Q: The target is the 16S rRNA (guanine(966)-N(2))-methyltransferase RsmD from Sulfobacillus, with this sequence: MRIVGGWASGLRIEAPPGQGTRPTTERVREAIFNSLRNQVEGARVLDLYAGSGAMALESVSWGAASSVAVEPNRKAQMVIRANIERVNMSEWVRLWPGTAESAVGHFRDKGHQFNLVICDPPWKDGLSATIREGLQDVLAPEAWVVVEHPTGQDFGPLMGTILVKTRRYGDTTISYWTRS

The starting design is a 65-residue minibinder: MSIRERIKRAKKSLKRDVALLKQFKEEEKKKGDNKSNTEKISFMIMILNEILEILKELMKYFRKQ

The predicted pose of the binder on its target:
């Protein structure tokens, strides 16, 4: 797989290890960042379910100031580290080893806020109540949240945000939320 | 565009080129190519990294002003 747009377009990255959740396709990734072009420039990005880190890396290629790739799985963490090095983005992309819930708690306690949050949880798990309720504590003013989920899934509200739009790509739906 | 913005753009471009050259080097190794080719790629990577270091020093200079 590869970075699809921005200044690092065409650089190759490794796919997520083994099995589990389906990875975001290059087409869907391109569509997300085209929709967010004005929001990604200069953004502090949080990728809560990073997998291979493709979304975190892509955001920097599209002009983000920084991104944090959150991933609890050690094999996936190794893939993220390799991909950061492979595309030479260690200055902008950081791996945060741990769960999405622990990461949100950590950044809340540190007073760190993000302009763009990307959520692609395993479809069997979805977004936990902790994330749906706690994510607001790490959102900057005018922040956007992007959620990738199965078409037809209702995962409930994201507290402190409003749904702006949805876009369907077959079995996958992308929901866009902004801080209210 | 400011000088700082020009330096930032140049840095991103060079980092991309270093990444591309590293990927080309790995492909040359897989082909079993001679050491001369991979040594030339390594020399190019070294030169680009030296230029990146110079850009880093320039950014420090303009931060102090």
């Amino acid at each position: 797989m590869r970075i699809v747009g921005g200044w690092a377009s065409g650089l190759r990255i490794e796919a997520p290890p083994g099995q589990g959740t389906r990875p975001t396709t290059e087409r869907v990734r391109e569509a997300i960042f085209n929709s967010l072009r004005n929001q990604v420039e200069g953004a502090r990005v949080l990728d809560l379910y990073a997998g291979s880190g493709a979304m975190a890396l892509e955001s920097v290629s599209w002009g983000a100031a920084s991104s944090v790739a959150v991933e609890p799985n050690r094999k996936a963490q190794m893939v993220i580290r390799a991909n950061i090095e492979r595309v030479n983005m260690s200055e902008w992309v950081r791996l945060w080893p741990g769960t999405a819930e622990s990461a949100v708690g950590h950044f809340r306690d540190k007073g760190h806020q993000f302009n763009l949050v990307i959520c692609d949880p395993p479809w069997k798990d979805g977004l936990s109540a902790t994330i749906r309720e706690g994510l607001q504590d790490v959102l900057a003013p005018e922040a956007w949240v992007v959620v990738e989920h199965p078409t037809g899934q209702d995962f409930g509200p994201l507290m402190g945000t409003i749904l702006v739009k949805t876009r369907r790509y077959g079995d996958t739906t992308i929901s866009y939320w902004t801080r209210s | 565009m400011s000088i700082r913005e020009r330096i930032k753009r140049a840095k991103k471009s060079l980092k991309r080129d270093v990444a591309l050259l590293k990927q080309f080097k790995e492909e040359e190794k897989k082909k079993g190519d001679n050491k001369s080719n991979t040594e030339k790629i390594s020399f190019m990577i070294m030169i680009l990294n030296e230029i990146l270091e110079i850009l880093k020093e320039l950014m420090k200079y303009f931060r102090k002003q």

A: All structures and effects on binding here are computed estimates, untested by experiment.

Q: Briefly, what does the binder swap K11H do to predicted binding?

A: It has about no effect. K11, on the binder's first helix, forms a salt bridge with target E91. Histidine hydrogen-bonds to that glutamate instead and rests against target W92, while binder K15 gains a hydrogen bond to target N88. The trade seems even, so the starting design remains the template, the best design so far on which each mutant is built.

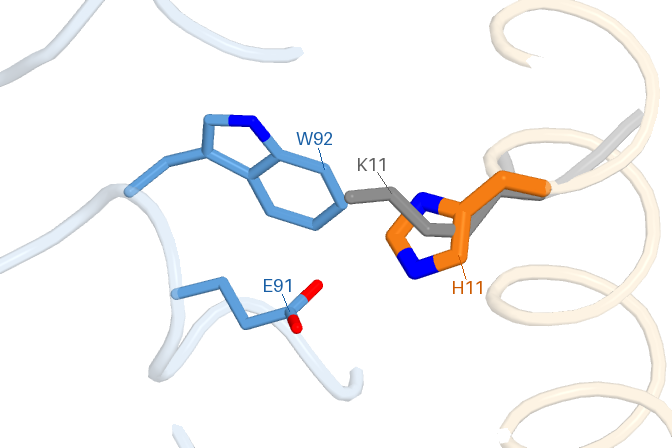
K11H beside target E91 and W92, with the old side chain gray, the new one orange and target residues blue. Throughout, dashed lines are the polar contacts of just the one model drawn; only those that persist from model to model count as bonds in the text.

Q: Is the K15G mutant's predicted binding stronger or weaker?

A: Weaker. One turn along the helix, K15 lies against target N88 and W92, makes a backbone hydrogen bond to N88 and pairs with target E91. With glycine, the binder has no reliable placement. Losing the side chain and loosening the helix could both contribute.

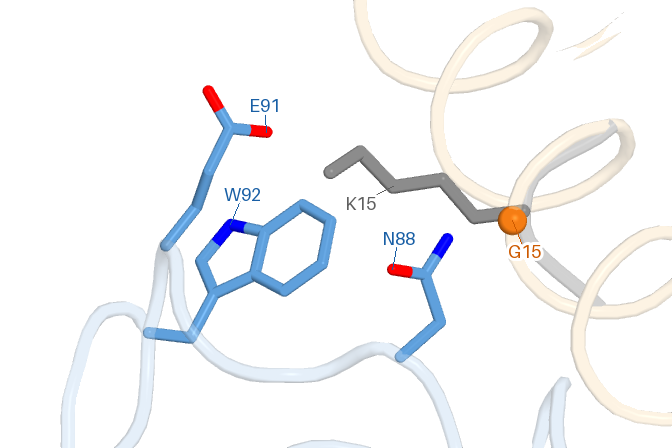
K15G with target N88, E91 and W92.

Q: In which direction is K15Q expected to push binding?

A: Downward. Glutamine suits a helix and keeps much of lysine's reach, but lacks the charge for the salt bridge to target E91. That loss may matter, though this mutant's position on the target is too uncertain to tell.

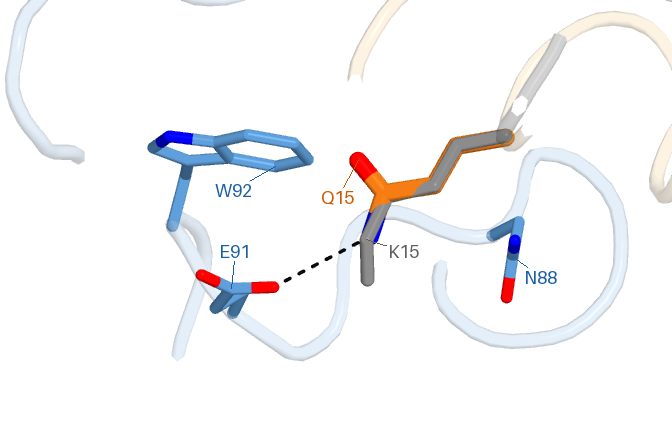
K15Q near target N88, E91 and W92.

Q: Is the effect of R16V on modeled affinity enhancing, neutral or detrimental?

A: Detrimental. R16, on the first helix, hydrogen-bonds to the backbone of target W7 and S9 and touches target W7, A8 and L11. Valine keeps that packing, but its side chain cannot donate hydrogen bonds, and binder K15 also loses its backbone bond to target N88. Nonpolar contact alone appears insufficient here.

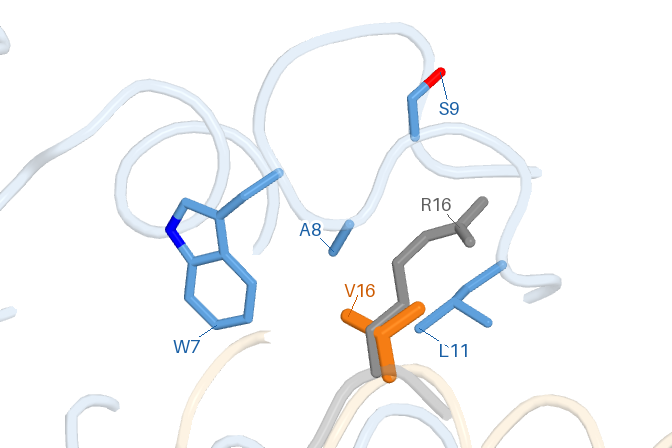
R16V with target W7, A8, S9 and L11.

Q: What does E27Y do to predicted binding?

A: It impairs it greatly. E27, far along the first helix, forms a salt bridge with target R12. Tyrosine puts a bulky neutral ring in place of the negative charge, and no dependable binding arrangement emerges. The lost charge pairing is a plausible cause.

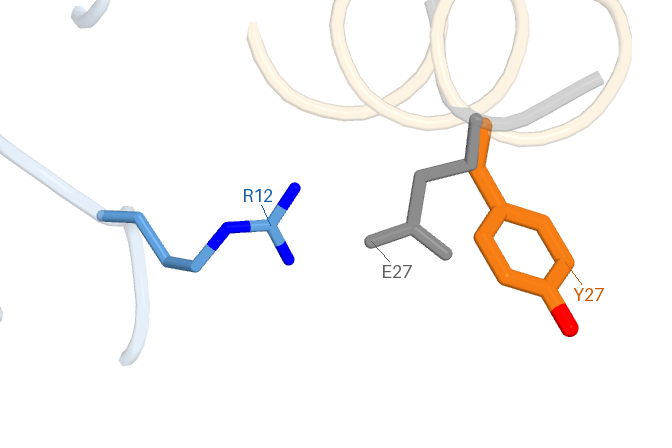
E27Y laid onto the earlier design's pose, beside target R12.

Q: Stronger or weaker: what is the prediction for R16T+Q23D+E27D?

A: Much weaker. In the template, R16 bonds to the backbone of target W7 and S9, Q23 bonds to the backbone of target R12 and leans on target R12 and R86, and E27 pairs with that same R12. All the replacements are shorter and may fail to reach, but the complex is poorly defined and no single swap can be blamed.

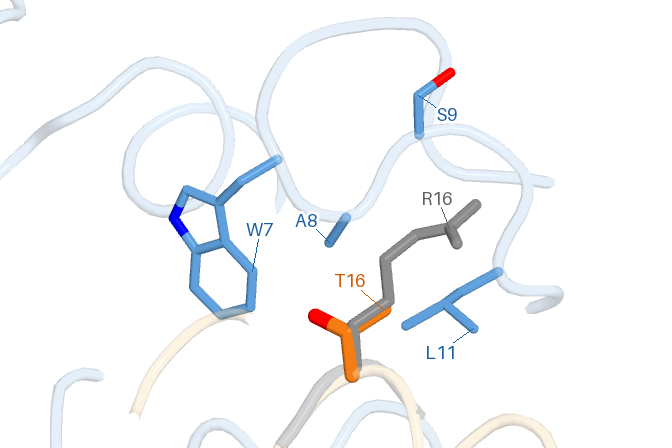
R16T, in the mutant laid onto the earlier design's pose, with target W7, A8, S9 and L11.

Q: Which way does V18K move computed binding?

A: Sharply downward. V18, in the middle of the first helix, only grazes target N88. With a long, charged lysine there, the binder cannot be placed with confidence. So faint an original contact does not explain so large a drop.

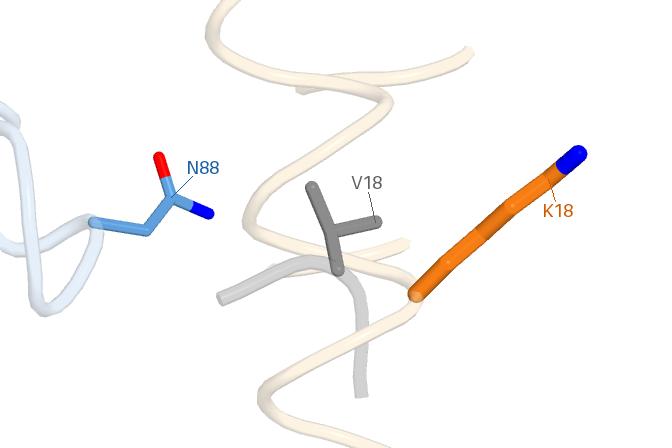
V18K beside target N88.

Q: How would you classify the effect of K15N on predicted affinity?

A: Strongly enhancing, and this mutant becomes the template. Asparagine gives up lysine's salt bridge to target E91, but nestles against both target W7 and W92 and hydrogen-bonds to target N88. Binder V18 now meets N88 too, and binder K22 bonds to N88 and the backbone of target E85, although binder R16 slips off target A8 and L11.

Since glutamine offers the same amide and fares worse than lysine, length probably matters. The shorter amide may fit beside the tryptophans while letting the neighboring turns of the helix settle onto the target.

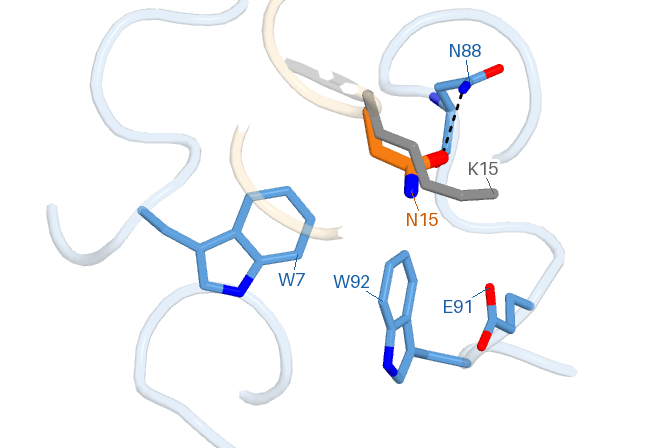
K15N among target W7, N88, E91 and W92.

Q: In brief, how is E27W expected to affect binding?

A: It impairs it severely. Tryptophan cannot reproduce glutamate's salt bridge with target R12, and the way this mutant docks is unresolved. As with tyrosine, a large aromatic ring seems a poor substitute for an acid facing arginine.

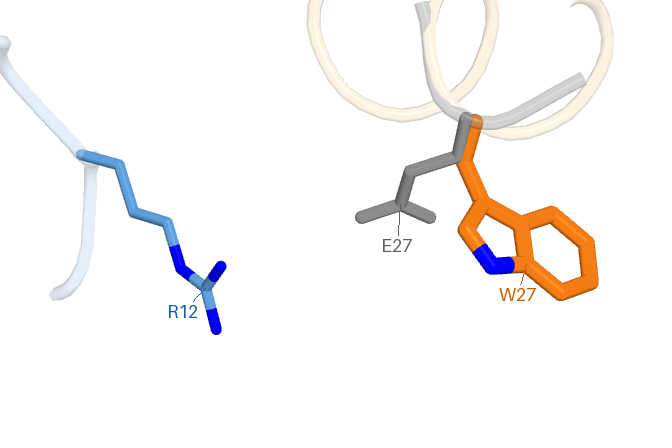
E27W next to target R12.

Q: Does R16I make modeled binding stronger or weaker?

A: Much weaker. The template's R16 still touches target W7 and bonds to the backbone of target W7 and S9. Isoleucine yields no trustworthy pose. Like valine, it is branched and nonpolar, which suggests again that this target loop favors a long hydrogen-bond donor.

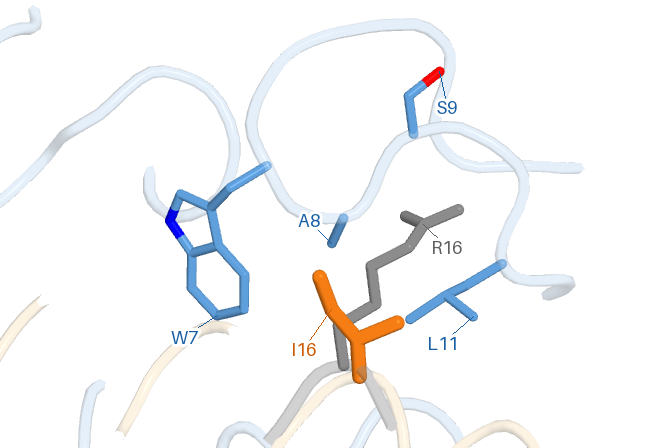
R16I with target W7, A8, S9 and L11.

Q: In which direction does R4Y+N15A+I47V push predicted binding?

A: Downward. Alanine keeps the contacts with target W7 and W92, but bonds to target N88 through the backbone, having no amide side chain. Binder Q23 gains a bond to the backbone of target R86. Binder positions 4 and 47, on the first and second helices, have no lasting target contact before or after. Losing asparagine is the visible suspect, but the other swaps could contribute.

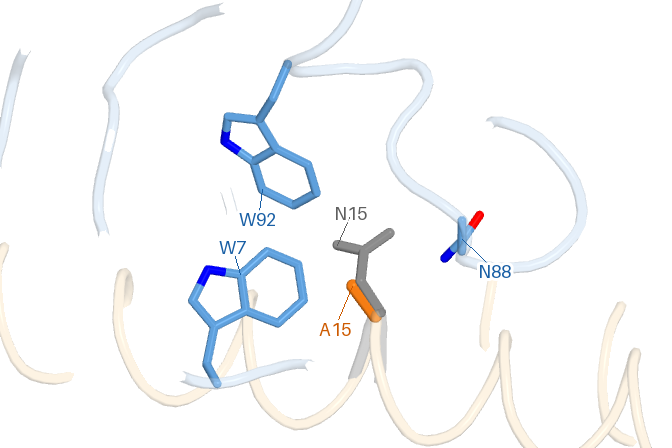
N15A with target W7, N88 and W92.

Q: Is K11M enhancing, neutral or detrimental for computed affinity?

A: Detrimental. Methionine loses the salt bridge to target E91 and finds no steady partner. Binder K56 pairs with E91 instead, while binder Q23 stops packing against target R12. Histidine, tolerated in the starting design, keeps a hydrogen bond to E91, so a polar link from position 11 appears useful.

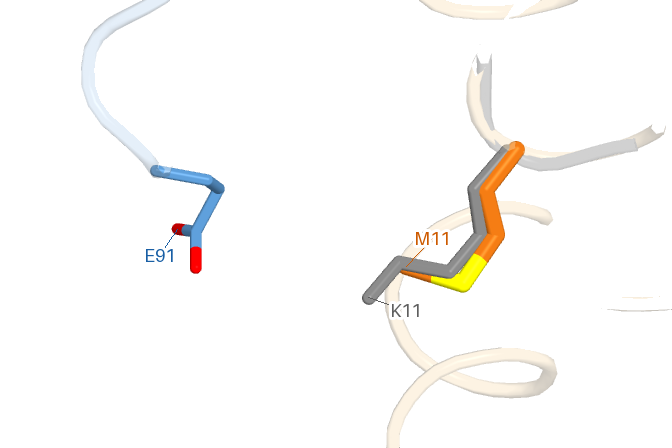
K11M beside target E91.

Q: What does K12W do to modeled binding?

A: It improves it, giving a new template. K12, on the first helix, touches only target W7, whereas tryptophan spreads across target W7, G63 and W92. Its broad ring probably covers this aromatic patch better than a thin lysine chain. The gain comes despite binder E5 approaching the like charge of target E41, and target R12 losing its packing with binder Q23 and its salt bridge with binder E27.

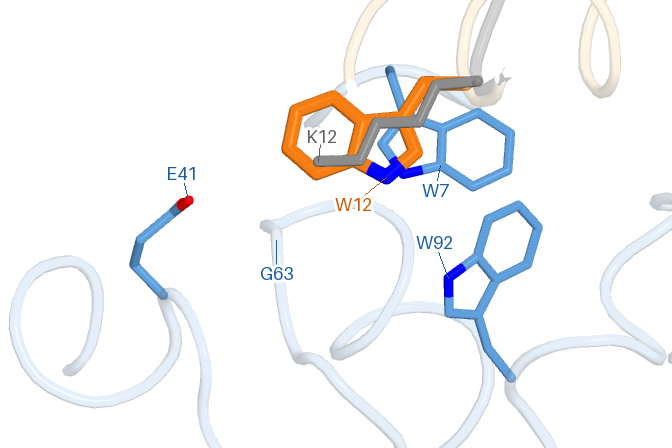
K12W with target W7, E41, G63 and W92.

Q: Which word fits the predicted binding of W12R+K40I+N49E, stronger or weaker?

A: Weaker. Arginine keeps contact with target W7 and adds a salt bridge to target E41, but leaves target G63 and W92. On the binder's second helix, position 40 has no steady target contact either way, and N49E removes a marginal touch on target N88. Binder Q23 gains packing on target R86, and binder E27 pairs again with target R12. Lost aromatic coverage may outweigh these gains, though the swaps are not separated.

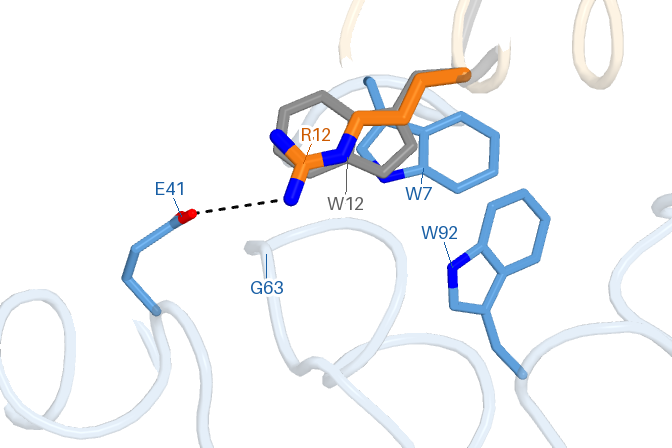
W12R near target W7, E41, G63 and W92.

Q: Where does K11R+W12K+N15S send expected binding?

A: Far downward. Arginine at binder position 11 preserves the salt bridge with target E91, but lysine at 12 reaches only target W7. Serine at 15 still touches target W7 and W92 and hydrogen-bonds to target N88, and binder E5 no longer sits close to target E41. Undoing the favorable K12W probably costs something, but the contacts do not fully account for the size of the fall.

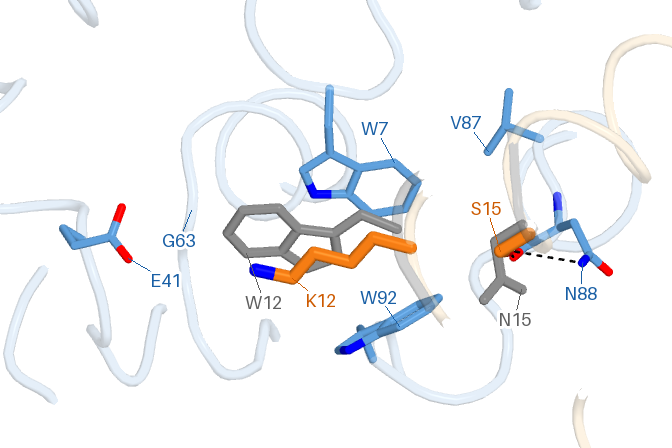
N15S and W12K with target W7, E41, G63, V87, N88 and W92.

Q: How does V18I+F24K+F62L rate for predicted affinity: enhancing, neutral or detrimental?

A: Enhancing, and all three swaps join the template. Isoleucine rests on target N88 as valine does, with a little more nonpolar bulk. Binder positions 24 and 62, on the first and second helices, make no persistent target contact in either form. Binder Q23 regains its packing on target R12 and bonds to the backbone of target R86, and binder E27 recovers its salt bridge to R12. The helix may sit slightly differently, but the credit belongs to the combination.

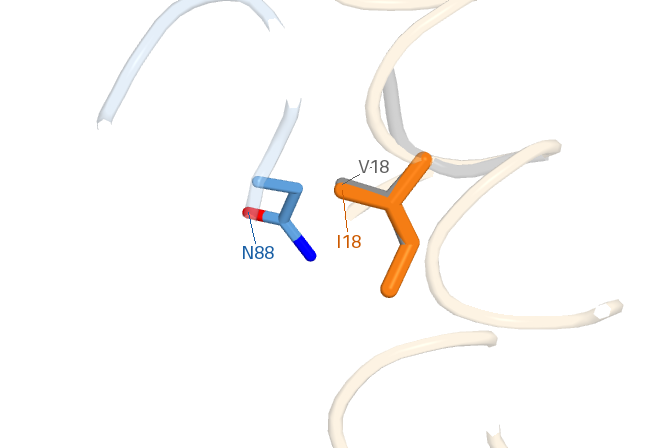
V18I beside target N88.

Q: Which design is best overall?

A: The one carrying K12W+K15N+V18I+F24K+F62L. It is predicted to bind far better than the start, with a confidently modeled interface. Its sequence is: MSIRERIKRAKWSLNRDIALLKQKKEEEKKKGDNKSNTEKISFMIMILNEILEILKELMKYLRKQ

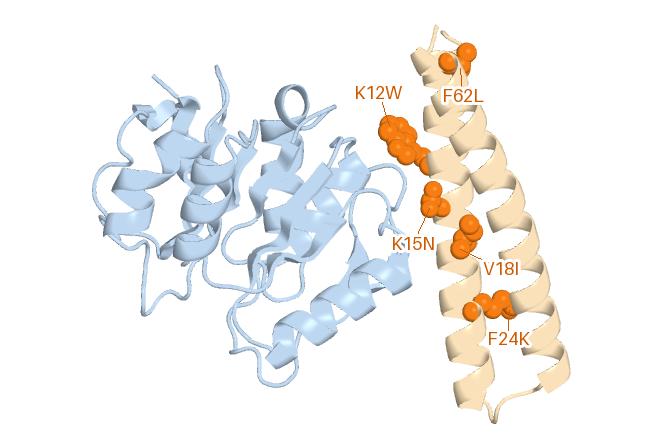
The whole final complex, with the target pale blue, the binder pale orange and side chains that differ from the start as orange spheres.

Q: What does this target want from a binder?

A: The predictions favor an interface carried by the binder's first helix. At position 12 they prefer a broad aromatic ring over target W7, G63 and W92. At 15 they prefer asparagine, a short amide that meets both target tryptophans and bonds to target N88, and at 16 an arginine that reaches the backbone of target W7 and S9.

Nonpolar binder residues fill the middle, with I18 on target N88, A19 on target L11 and V87, and L20 on target L11. Binder Q23 bonds to the backbone of target R12 and R86. Around them, binder K8, K11 and K22 pair with target E41, E91 and E85, respectively, and binder E27 pairs with target R12. The case for positions 8, 19, 20 and 22 rests on modeled contacts alone.

The predictions disfavor methionine at binder position 11, glycine or glutamine at 15, branched nonpolar side chains at 16, lysine at 18 and aromatic rings in place of the acid at 27.